Design review: a minibinder against a phage virion morphogenesis protein

The target is the phage virion morphogenesis protein from Alphaproteobacteria, possibly one domain of it: MSVKVEGALKFAEDFHKEHLKARKKAGRKFGREIVRAQRSHVKQVFKKVTARRLKRIQSCVGKGNGDLVFYDNSPSAPAHEEGATIFPTRGKALALMTELGKKRGLSLHDLFAGNRAFIVRNAKGNAVIMRKLGDGKAEPAATLLKKTKLPKRLGFRTRILARFSDYVDEVERNLTQG
The starting design is a 68-residue minibinder: MNAIYEKKKGFLAFKITNKNLKELLEEWLKELIEEKGVENKEKAKKYYLRKLKEHFEKAKELIKEEEK

Structure prediction before any mutation:
């Protein structure tokens, strides 16, 4: 290997170390800024937000590789980030199964898939799932109290991406001021 | 190339990673030696900074396209 090539390899190694240092510094700053904004958003949009809930929103910078990770350890965070529709299932609070349905372990999914169920509305407007008995008769299998739709309220990804250019600019600034 | 973000199973996480940067720097080093003939550290640093900026700009564009 020539002397010029060996010198260039040393330079590349040194530059990689400087770039890693710049990324870590930028990541710590950007991480703090995004977490602060995300916590403020959660306090504004959700009810009864505790300090413990806010502490689940964090960032960290990898010591070896300088990767920047944001996370929210709340069990409901994925649903609030992506949105969800919670459909009543047997045995849950959204559906009141009949005693026979409980004992027989009826699956509302299987009943509908087999065309053995239909929905009517009671006098209160609640949906009642009827199970077909095969002789033209039907019986109540469950009462649907309501379905719950979870909108996309968290917006963590959007907040990170909206300011991604700030992170990149900070890395460049740290490299040039070295 | 860098992955701007990843969602992890089981909890909500996003990751900005430098997964392929070492490989890219080695590739750019080969370019410097064979094609440009860079003779000092200052010019080599400017070249690497320019290439790095170009890759970050591509990442910004890809993020914008994914949001459409």
């Amino acid at each position: 290997m020539s002397v010029k090539v060996e010198g260039a390899l040393k330079f590349a190694e040194d530059f990689h170390k400087e770039h890693l240092k710049a990324r870590k510094k930028a990541g710590r700053k950007f991480g703090r800024e995004i977490v602060r904004a995300q916590r403020s958003h959660v306090k504004q949009v959700f009810k009864k937000v505790t300090a413990r809930r806010l502490k689940r929103i964090q960032s960290c910078v990898g010591k070896g590789n300088g990767d920047l990770v944001f996370y929210d350890n709340s069990p409901s965070a994925p649903a609030h980030e992506e949105g969800a529709t919670i459909f009543p299932t047997r045995g849950k609070a959204l559906a009141l199964m009949t005693e026979l349905g409980k004992k027989r372990g009826l699956s509302l999914h299987d009943l509908f898939a087999g065309n053995r169920a239909f929905i009517v509305r009671n006098a209160k407007g609640n949906a009642v799932i009827m199970r077909k008995l095969g002789d033209g008769k039907a019986e109540p299998a469950a009462t649907l109290l309501k379905k719950t739709k979870l909108p996309k309220r968290l917006g963590f990804r959007t907040r990170i991406l909206a300011r991604f250019s700030d992170y990149v600019d900070e890395v460049e600034r740290n490299l040039t001021q070295g | 190339m860098n992955a701007i973000y990843e969602k992890k199973k089981g909890f909500l996480a996003f990751k900005i990673t430098n997964k392929n940067l070492k490989e890219l720097l080695e590739e750019w080093l080969k370019e410097l030696i064979e094609e440009k003939g860079v003779e000092n550290k200052e010019k080599a640093k400017k070249y690497y900074l320019r290439k790095l900026k170009e890759h970050f700009e591509k990442a910004k564009e890809l993020i914008k396209e994914e949001e459409k």
Structures and outcomes alike are computed, taken from a model's view of the interface, and nothing here was measured.

1. The first variant carried I16K, K41R and L49V, and was compared with the reference, the best design so far (here the starting design). I16, on the binder's second strand, paired backbone to backbone with the target's L68 and lay against its L68, F164 and Y167. On helix 2, K41 touched the target's F11, and L49 its F15 and L175. Predicted binding was weaker, so the reference stayed. The model placed none of the new side chains reliably. Lysine's charge probably suits the greasy surface around position 16 poorly, though the three mutations can't be separated.

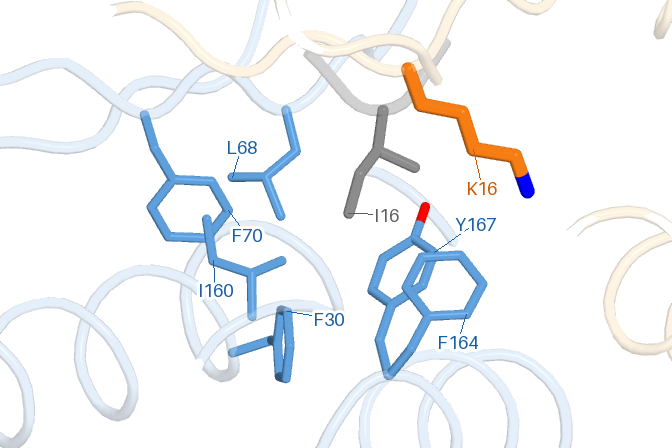
Close-up of I16K, with the old side chain in gray, the new one in orange and target residues, including L68, F164 and Y167, in blue. Here and below, any dashes link polar atoms that lie close in one sampled model; some don't hold up in repeat predictions, and the text doesn't count them.

2. Next came I4E and K60V. I4, on strand 1, had no steady contact with the target; K60, on helix 2, lay along the target's F164, S165 and V168. Predicted binding was about the same, and neither mutation was kept. E4 still touched nothing steadily, while V60 held on to F164 alone. Valine is shorter than lysine, which may be why it reached less of the target.

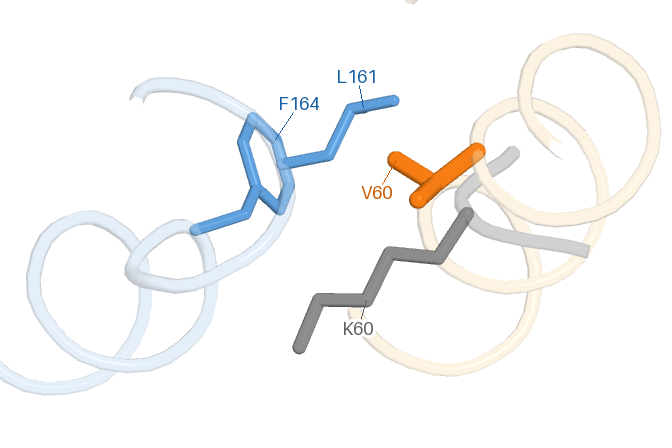
Close-up of K60V near the target's L161 and F164, with the old binder laid onto the new pose.

3. This variant combined L21M, L25I and K41L. On helix 1, L21 sat against the target's H19 and L25 against its F15 and H16; K41 touched the target's F11 from helix 2. The model saw no real change in predicted binding, and the reference stood. M21 and L41 kept their old partners, and I25 kept H16 but not F15. K22 gained a contact with H16, while K53 lost one with the target's E172. All three replacements are greasy, which probably suits these surfaces well enough.

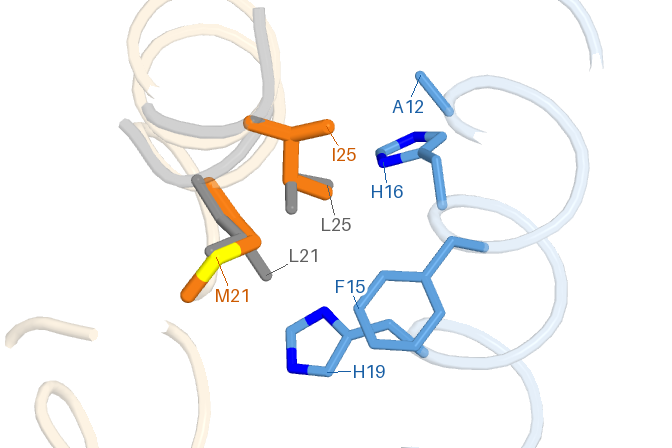
Close-up of L25I and L21M beside the target's F15, H16 and H19.

4. Here the mutations were Y5V, I33E and F56R. Y5, on strand 1, lay on the target's R157; I33, on helix 1, met its V5 and A8; F56, on helix 2, met its V168. Predicted binding was weaker than the reference, which was retained. No new contacts could be read with confidence. I33E and F56R each put a charge where the target offers greasy side chains, a likely but unseparated cause.

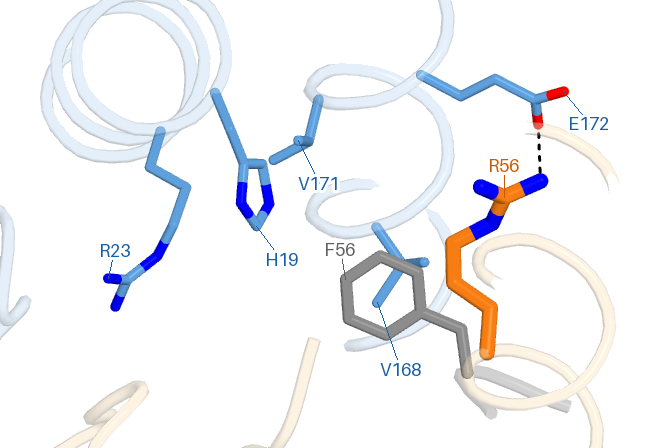
Close-up of F56R near the target's R23, V168 and E172.

5. F11W and E67K were made together. F11, on strand 2, packed against the target's Y71. E67, in the C-terminal tail, formed a salt bridge with the target's R157 and touched its L161. The variant scored as a weaker predicted binder and was dropped. Neither new side chain had a trustworthy position. E67K sets a positive charge near the positive R157, which may have hurt, but F11W could equally be responsible.

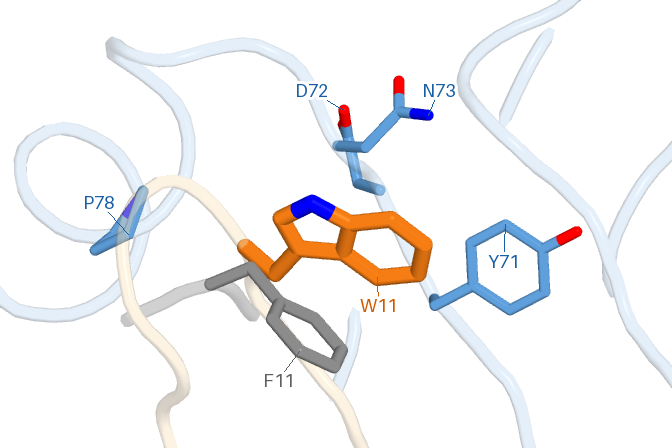
Close-up of F11W near the target's Y71, N73 and P78.

6. Y5F, L12I and F14L followed. Y5 touched the target's R157. On strand 2, L12 paired through its backbone with the target's D72 and packed on D72, A77, P78, E81 and F156; F14 paired likewise with F70 and covered E81, F156, R157 and I160. Predicted binding held level, and the reference was unchanged. F5 touched F156 as well as R157, I12 kept every contact of L12, and L14 kept its pairing but packed only on I160. Leucine lacks phenylalanine's broad ring, which probably explains the smaller contact.

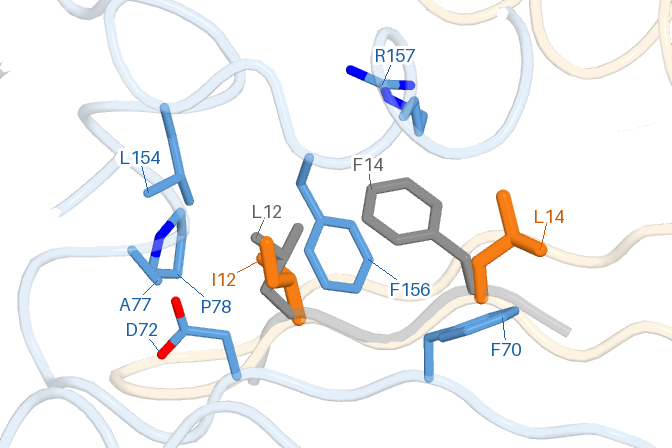
Close-up of L12I and F14L against the target's A77, P78, F156 and R157.

7. The next set was Y5W, K15W and N18E. Y5 lay on the target's R157. K15, on strand 2, bridged to the target's D67 and touched V69, and N18, in the following loop, met R23 and made a backbone hydrogen bond to D67. There was no clear shift in predicted binding, so nothing was carried forward. W5 touched E81 and R157 and hydrogen-bonded to E82; W15 kept V69 but lost the salt bridge; E18 kept both of N18's contacts. Tryptophan carries no charge to pair with D67, yet any cost may have been offset elsewhere.

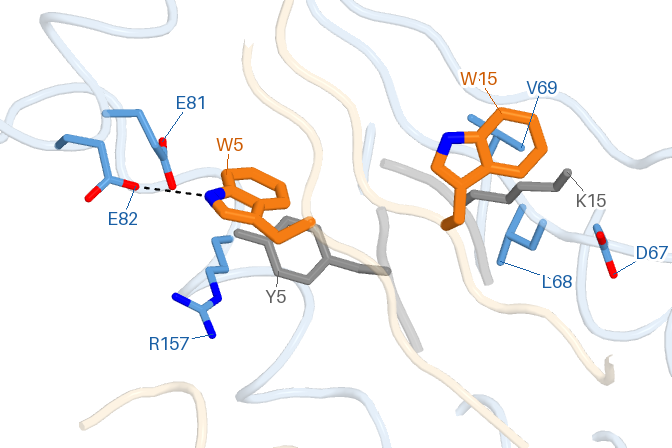
Close-up of Y5W and K15W by the target's D67, V69, E82 and R157, with the old binder laid onto the new pose.

8. This variant held I16L, L49F and K53Y. I16 paired with the target's L68 and packed on L68, F164 and Y167; L49 touched F15 and L175; K53, on helix 2, lay by the target's E172. Predicted binding weakened, and the reference remained in place. None of the three new residues was placed confidently. I16L and L49F stay greasy, so polarity alone can't account for the result; K53Y removes a positive charge near the acidic E172, one possible factor.

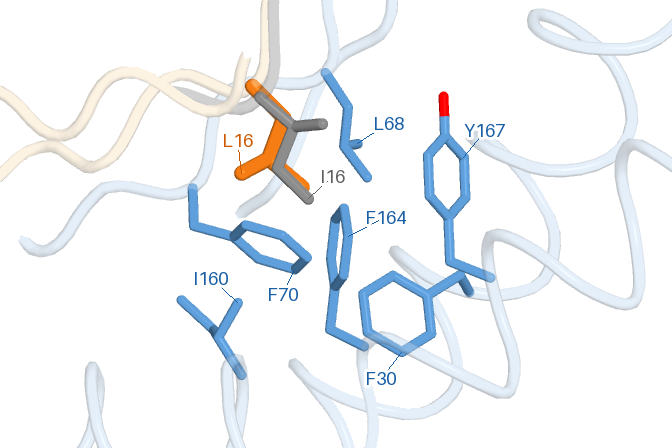
Close-up of I16L among the target's L68, F164 and Y167.

9. K7N, I16G and L21M were tried as a group. K7, on strand 1, formed a salt bridge with the target's E82; I16 filled its usual place by L68, F164 and Y167; L21 touched H19. The result was weaker predicted binding, and all three mutations were discarded. The model gave no dependable view of the new contacts. Glycine has no side chain to offer the greasy residues around position 16, and asparagine has no charge to pair with E82; either loss could matter.

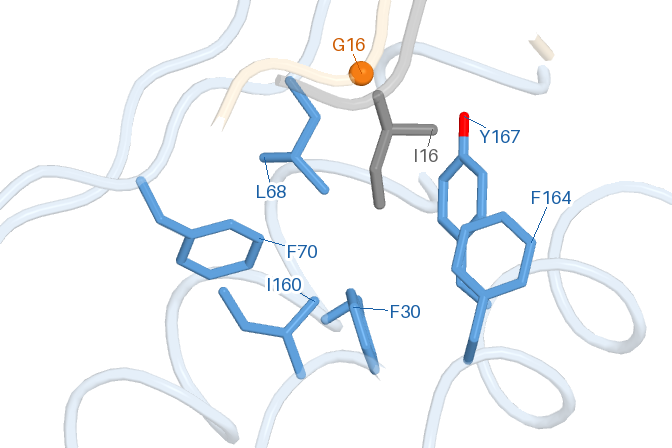
Close-up of I16G, facing the target's L68, F164 and Y167.

10. Two changes near the C-terminus came next, I63A and E66K. I63, on helix 2, packed on the target's L161 and F164, while E66, in the tail, made only slight contact with R157. Predicted binding was essentially unchanged, and the reference was kept. A63 still touched F164 but not L161, and K66 brushed L161 instead of R157. Alanine's small side chain reaches less far, a loss the model appeared to tolerate here.

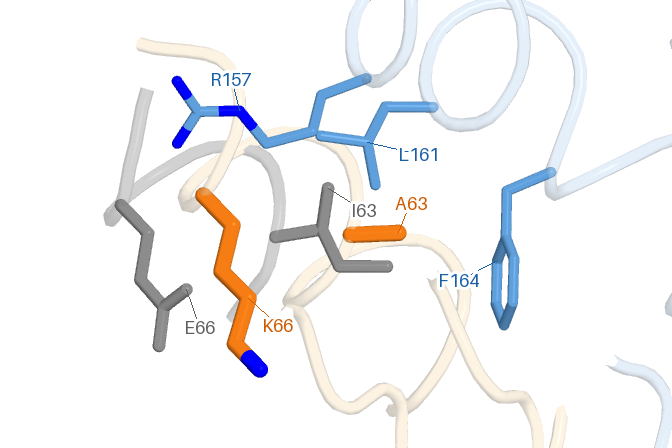
Close-up of I63A and E66K near the target's R157, L161 and F164.

11. A13S, F14L and E66M were combined. A13, on strand 2, lightly touched the target's F70 and Y71; F14 paired with F70 and packed on E81, F156, R157 and I160; E66 grazed R157. This variant was predicted to bind about as well as the reference, which did not change. S13 packed on Y71, L14 again kept its pairing and only I160, and M66 made a backbone hydrogen bond to R157. K64 and E67 also gained contacts, which may have balanced the smaller reach of leucine.

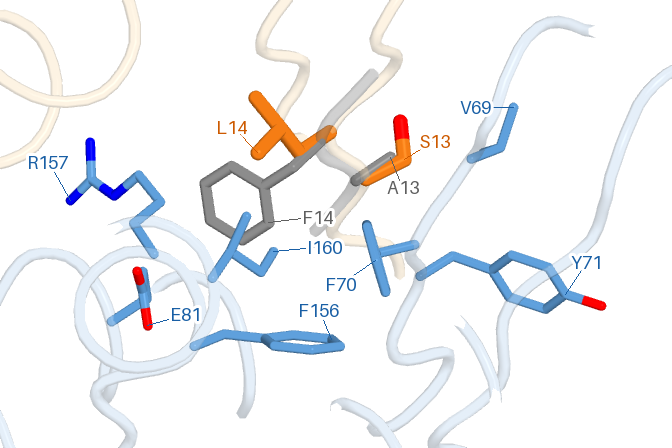
Close-up of F14L and A13S near the target's F70, Y71, F156 and R157.

12. The mutations here were L12M, N18A and L49R. L12 paired with the target's D72 and packed on A77, P78, E81 and F156 as well as D72; N18 touched R23 and made its backbone hydrogen bond to D67; L49 met F15 and L175. Predicted binding came out weaker, leaving the reference untouched. No new contact was reliable. Arginine's charge is a likely misfit against F15 and L175, but the other two mutations may share the blame.

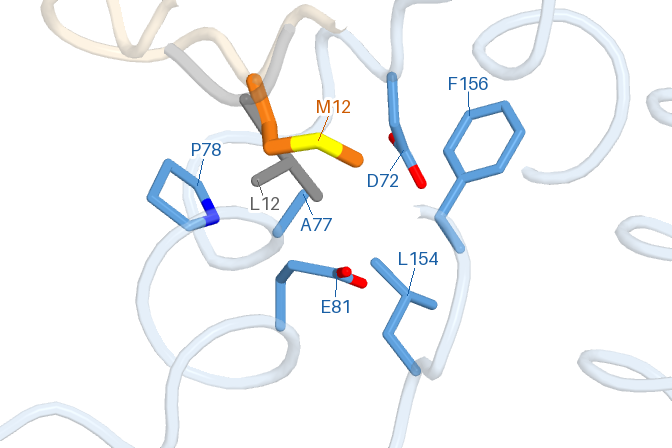
Close-up of L12M beside the target's A77, P78, E81 and F156.

13. F11I, T17L and F56L were made together. F11 packed on the target's Y71; T17, in the loop after strand 2, hydrogen-bonded to D67; F56 touched V168. Predicted binding stayed about level, and the mutations were not adopted. I11 made only faint contact with D72, N73 and P78, L17 packed on D67 without the hydrogen bond, and L56 kept V168. N18 swapped its contact with R23 for a hydrogen bond to the backbone of N65. Leucine is still greasy, which fits its hold on V168.

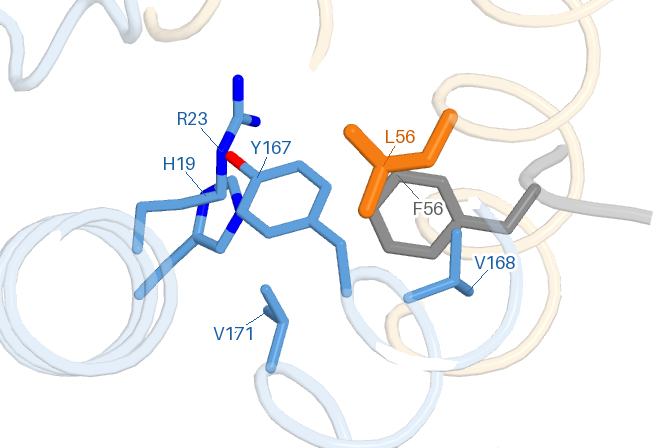
Close-up of F56L near the target's H19, Y167 and V168.

14. Y48L, L52V and E67P came as a set. On helix 2, Y48 packed on the target's F11, A12 and F15, and L52 on H19; E67 bridged to R157 and touched L161. Predicted binding was far stronger, and all three mutations entered the reference. L48 kept F11 and F15, V52 kept H19, and P67 gave up the salt bridge to touch E82. N18 gained a hydrogen bond to R23, and K22 and E26 found new contacts. Leucine suits the greasy F11 and F15, but the contacts neither explain so large a gain nor say which mutation earned it.

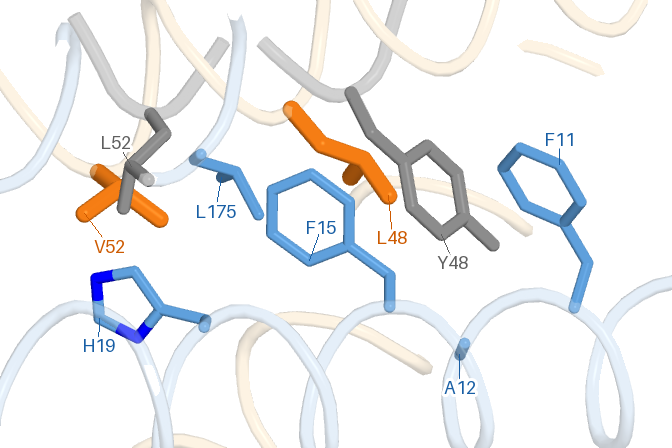
Close-up of Y48L and L52V against the target's F11, F15 and H19.

15. Building on that, L12I was paired with K68N. L12 still paired with the target's D72 and packed on A77, P78 and E81; K68, the last residue, had no steady contact. Predicted binding was stronger again, and both mutations joined the reference. I12 kept those contacts and added packing on D72, while N68 remained free of the target. A13 gained Y71, and T17 a backbone hydrogen bond to R23. The changes in contact are small, so the cause remains open.

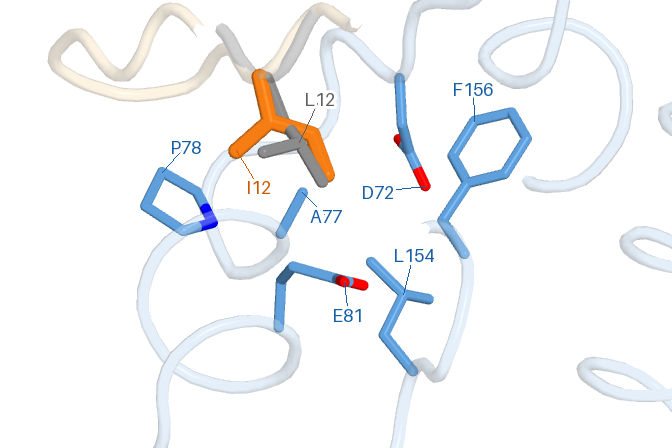
Close-up of L12I near the target's D72, A77, P78 and E81.

16. F14L returned, now with E26L. F14 paired with the target's F70 and packed on E81, F156, R157 and I160; E26, on helix 1, touched L9. Predicted binding was weaker than the new reference, which was kept. L14 again packed only on I160, and L26 reached A12 as well as L9. F11 and A13 both lost Y71. The loss of the aromatic ring may have counted, though F14L had passed without cost in earlier company.

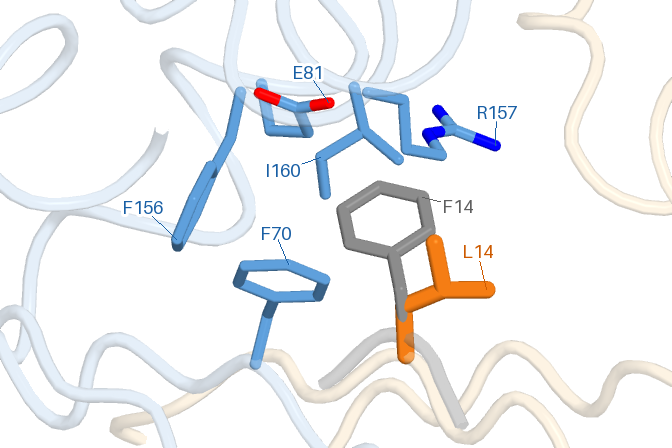
Close-up of F14L near the target's E81, F156, R157 and I160.

17. The last variant joined N18F with K22P. The side chain of N18 hydrogen-bonded to the target's R23 and to the backbone of N65, while its own backbone bonded to D67; K22, on helix 1, packed on H16. Predicted binding was weaker, and the reference stood. F18 packed on R23, G66, D67 and Y167 and kept the backbone bond, and P22 still touched H16. Phenylalanine's side chain can't hydrogen-bond as asparagine's does, a plausible cost, although K22P may have contributed.

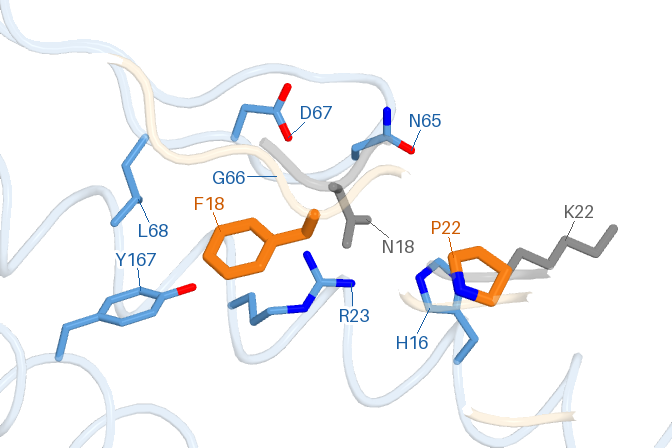
Close-up of N18F and K22P near the target's H16, R23, N65 and Y167.

The best design overall is therefore the starting design with L12I, Y48L, L52V, E67P and K68N, and its predicted binding is far stronger than the start's: MNAIYEKKKGFIAFKITNKNLKELLEEWLKELIEEKGVENKEKAKKYLLRKVKEHFEKAKELIKEEPN

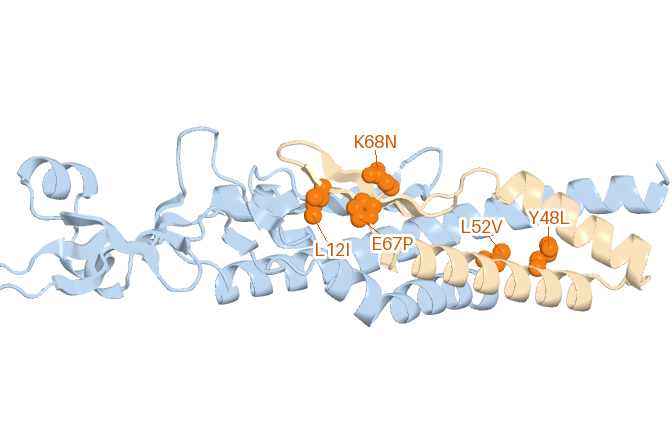
The whole final complex, with the target in pale blue, the binder in pale orange and the side chains that differ from the start as orange spheres.

For this target, the predictions favor a binder strand that pairs with the target's 68–72 strand and carries greasy side chains. Keep isoleucine at 16, against L68, F164 and Y167: lysine, leucine and glycine all appeared in weaker variants, though never alone. Isoleucine also serves well at 12, beside A77, P78 and E81. Phenylalanine at 14 covers the most surface; leucine there was tolerated twice, then came with a loss.

On the helices, greasy residues suit the target's F11, F15 and H19. Leucine at 48 and valine at 52 belong to the best design, and leucine at 49 is the safer choice, since valine, phenylalanine and arginine there all came with weaker predictions. Position 56 faces V168 and its neighbors and seems to want a greasy side chain; leucine was tolerated, while arginine came in a weaker group.

At the edges, polar and charged residues have their place. Asparagine at 18 can hydrogen-bond to R23 and N65, lysine at 7 sits close to E82, and lysine at 53 can pair with E172. The salt bridge from K15 to D67 looks useful but not proven essential, as tryptophan there was tolerated in company. Avoid charges against the greasy patches, and be wary of lysine at 67, near R157; proline there belongs to the best design. Most of these mutations were tested in groups, so single changes at 48, 52 and 67 would teach the most next.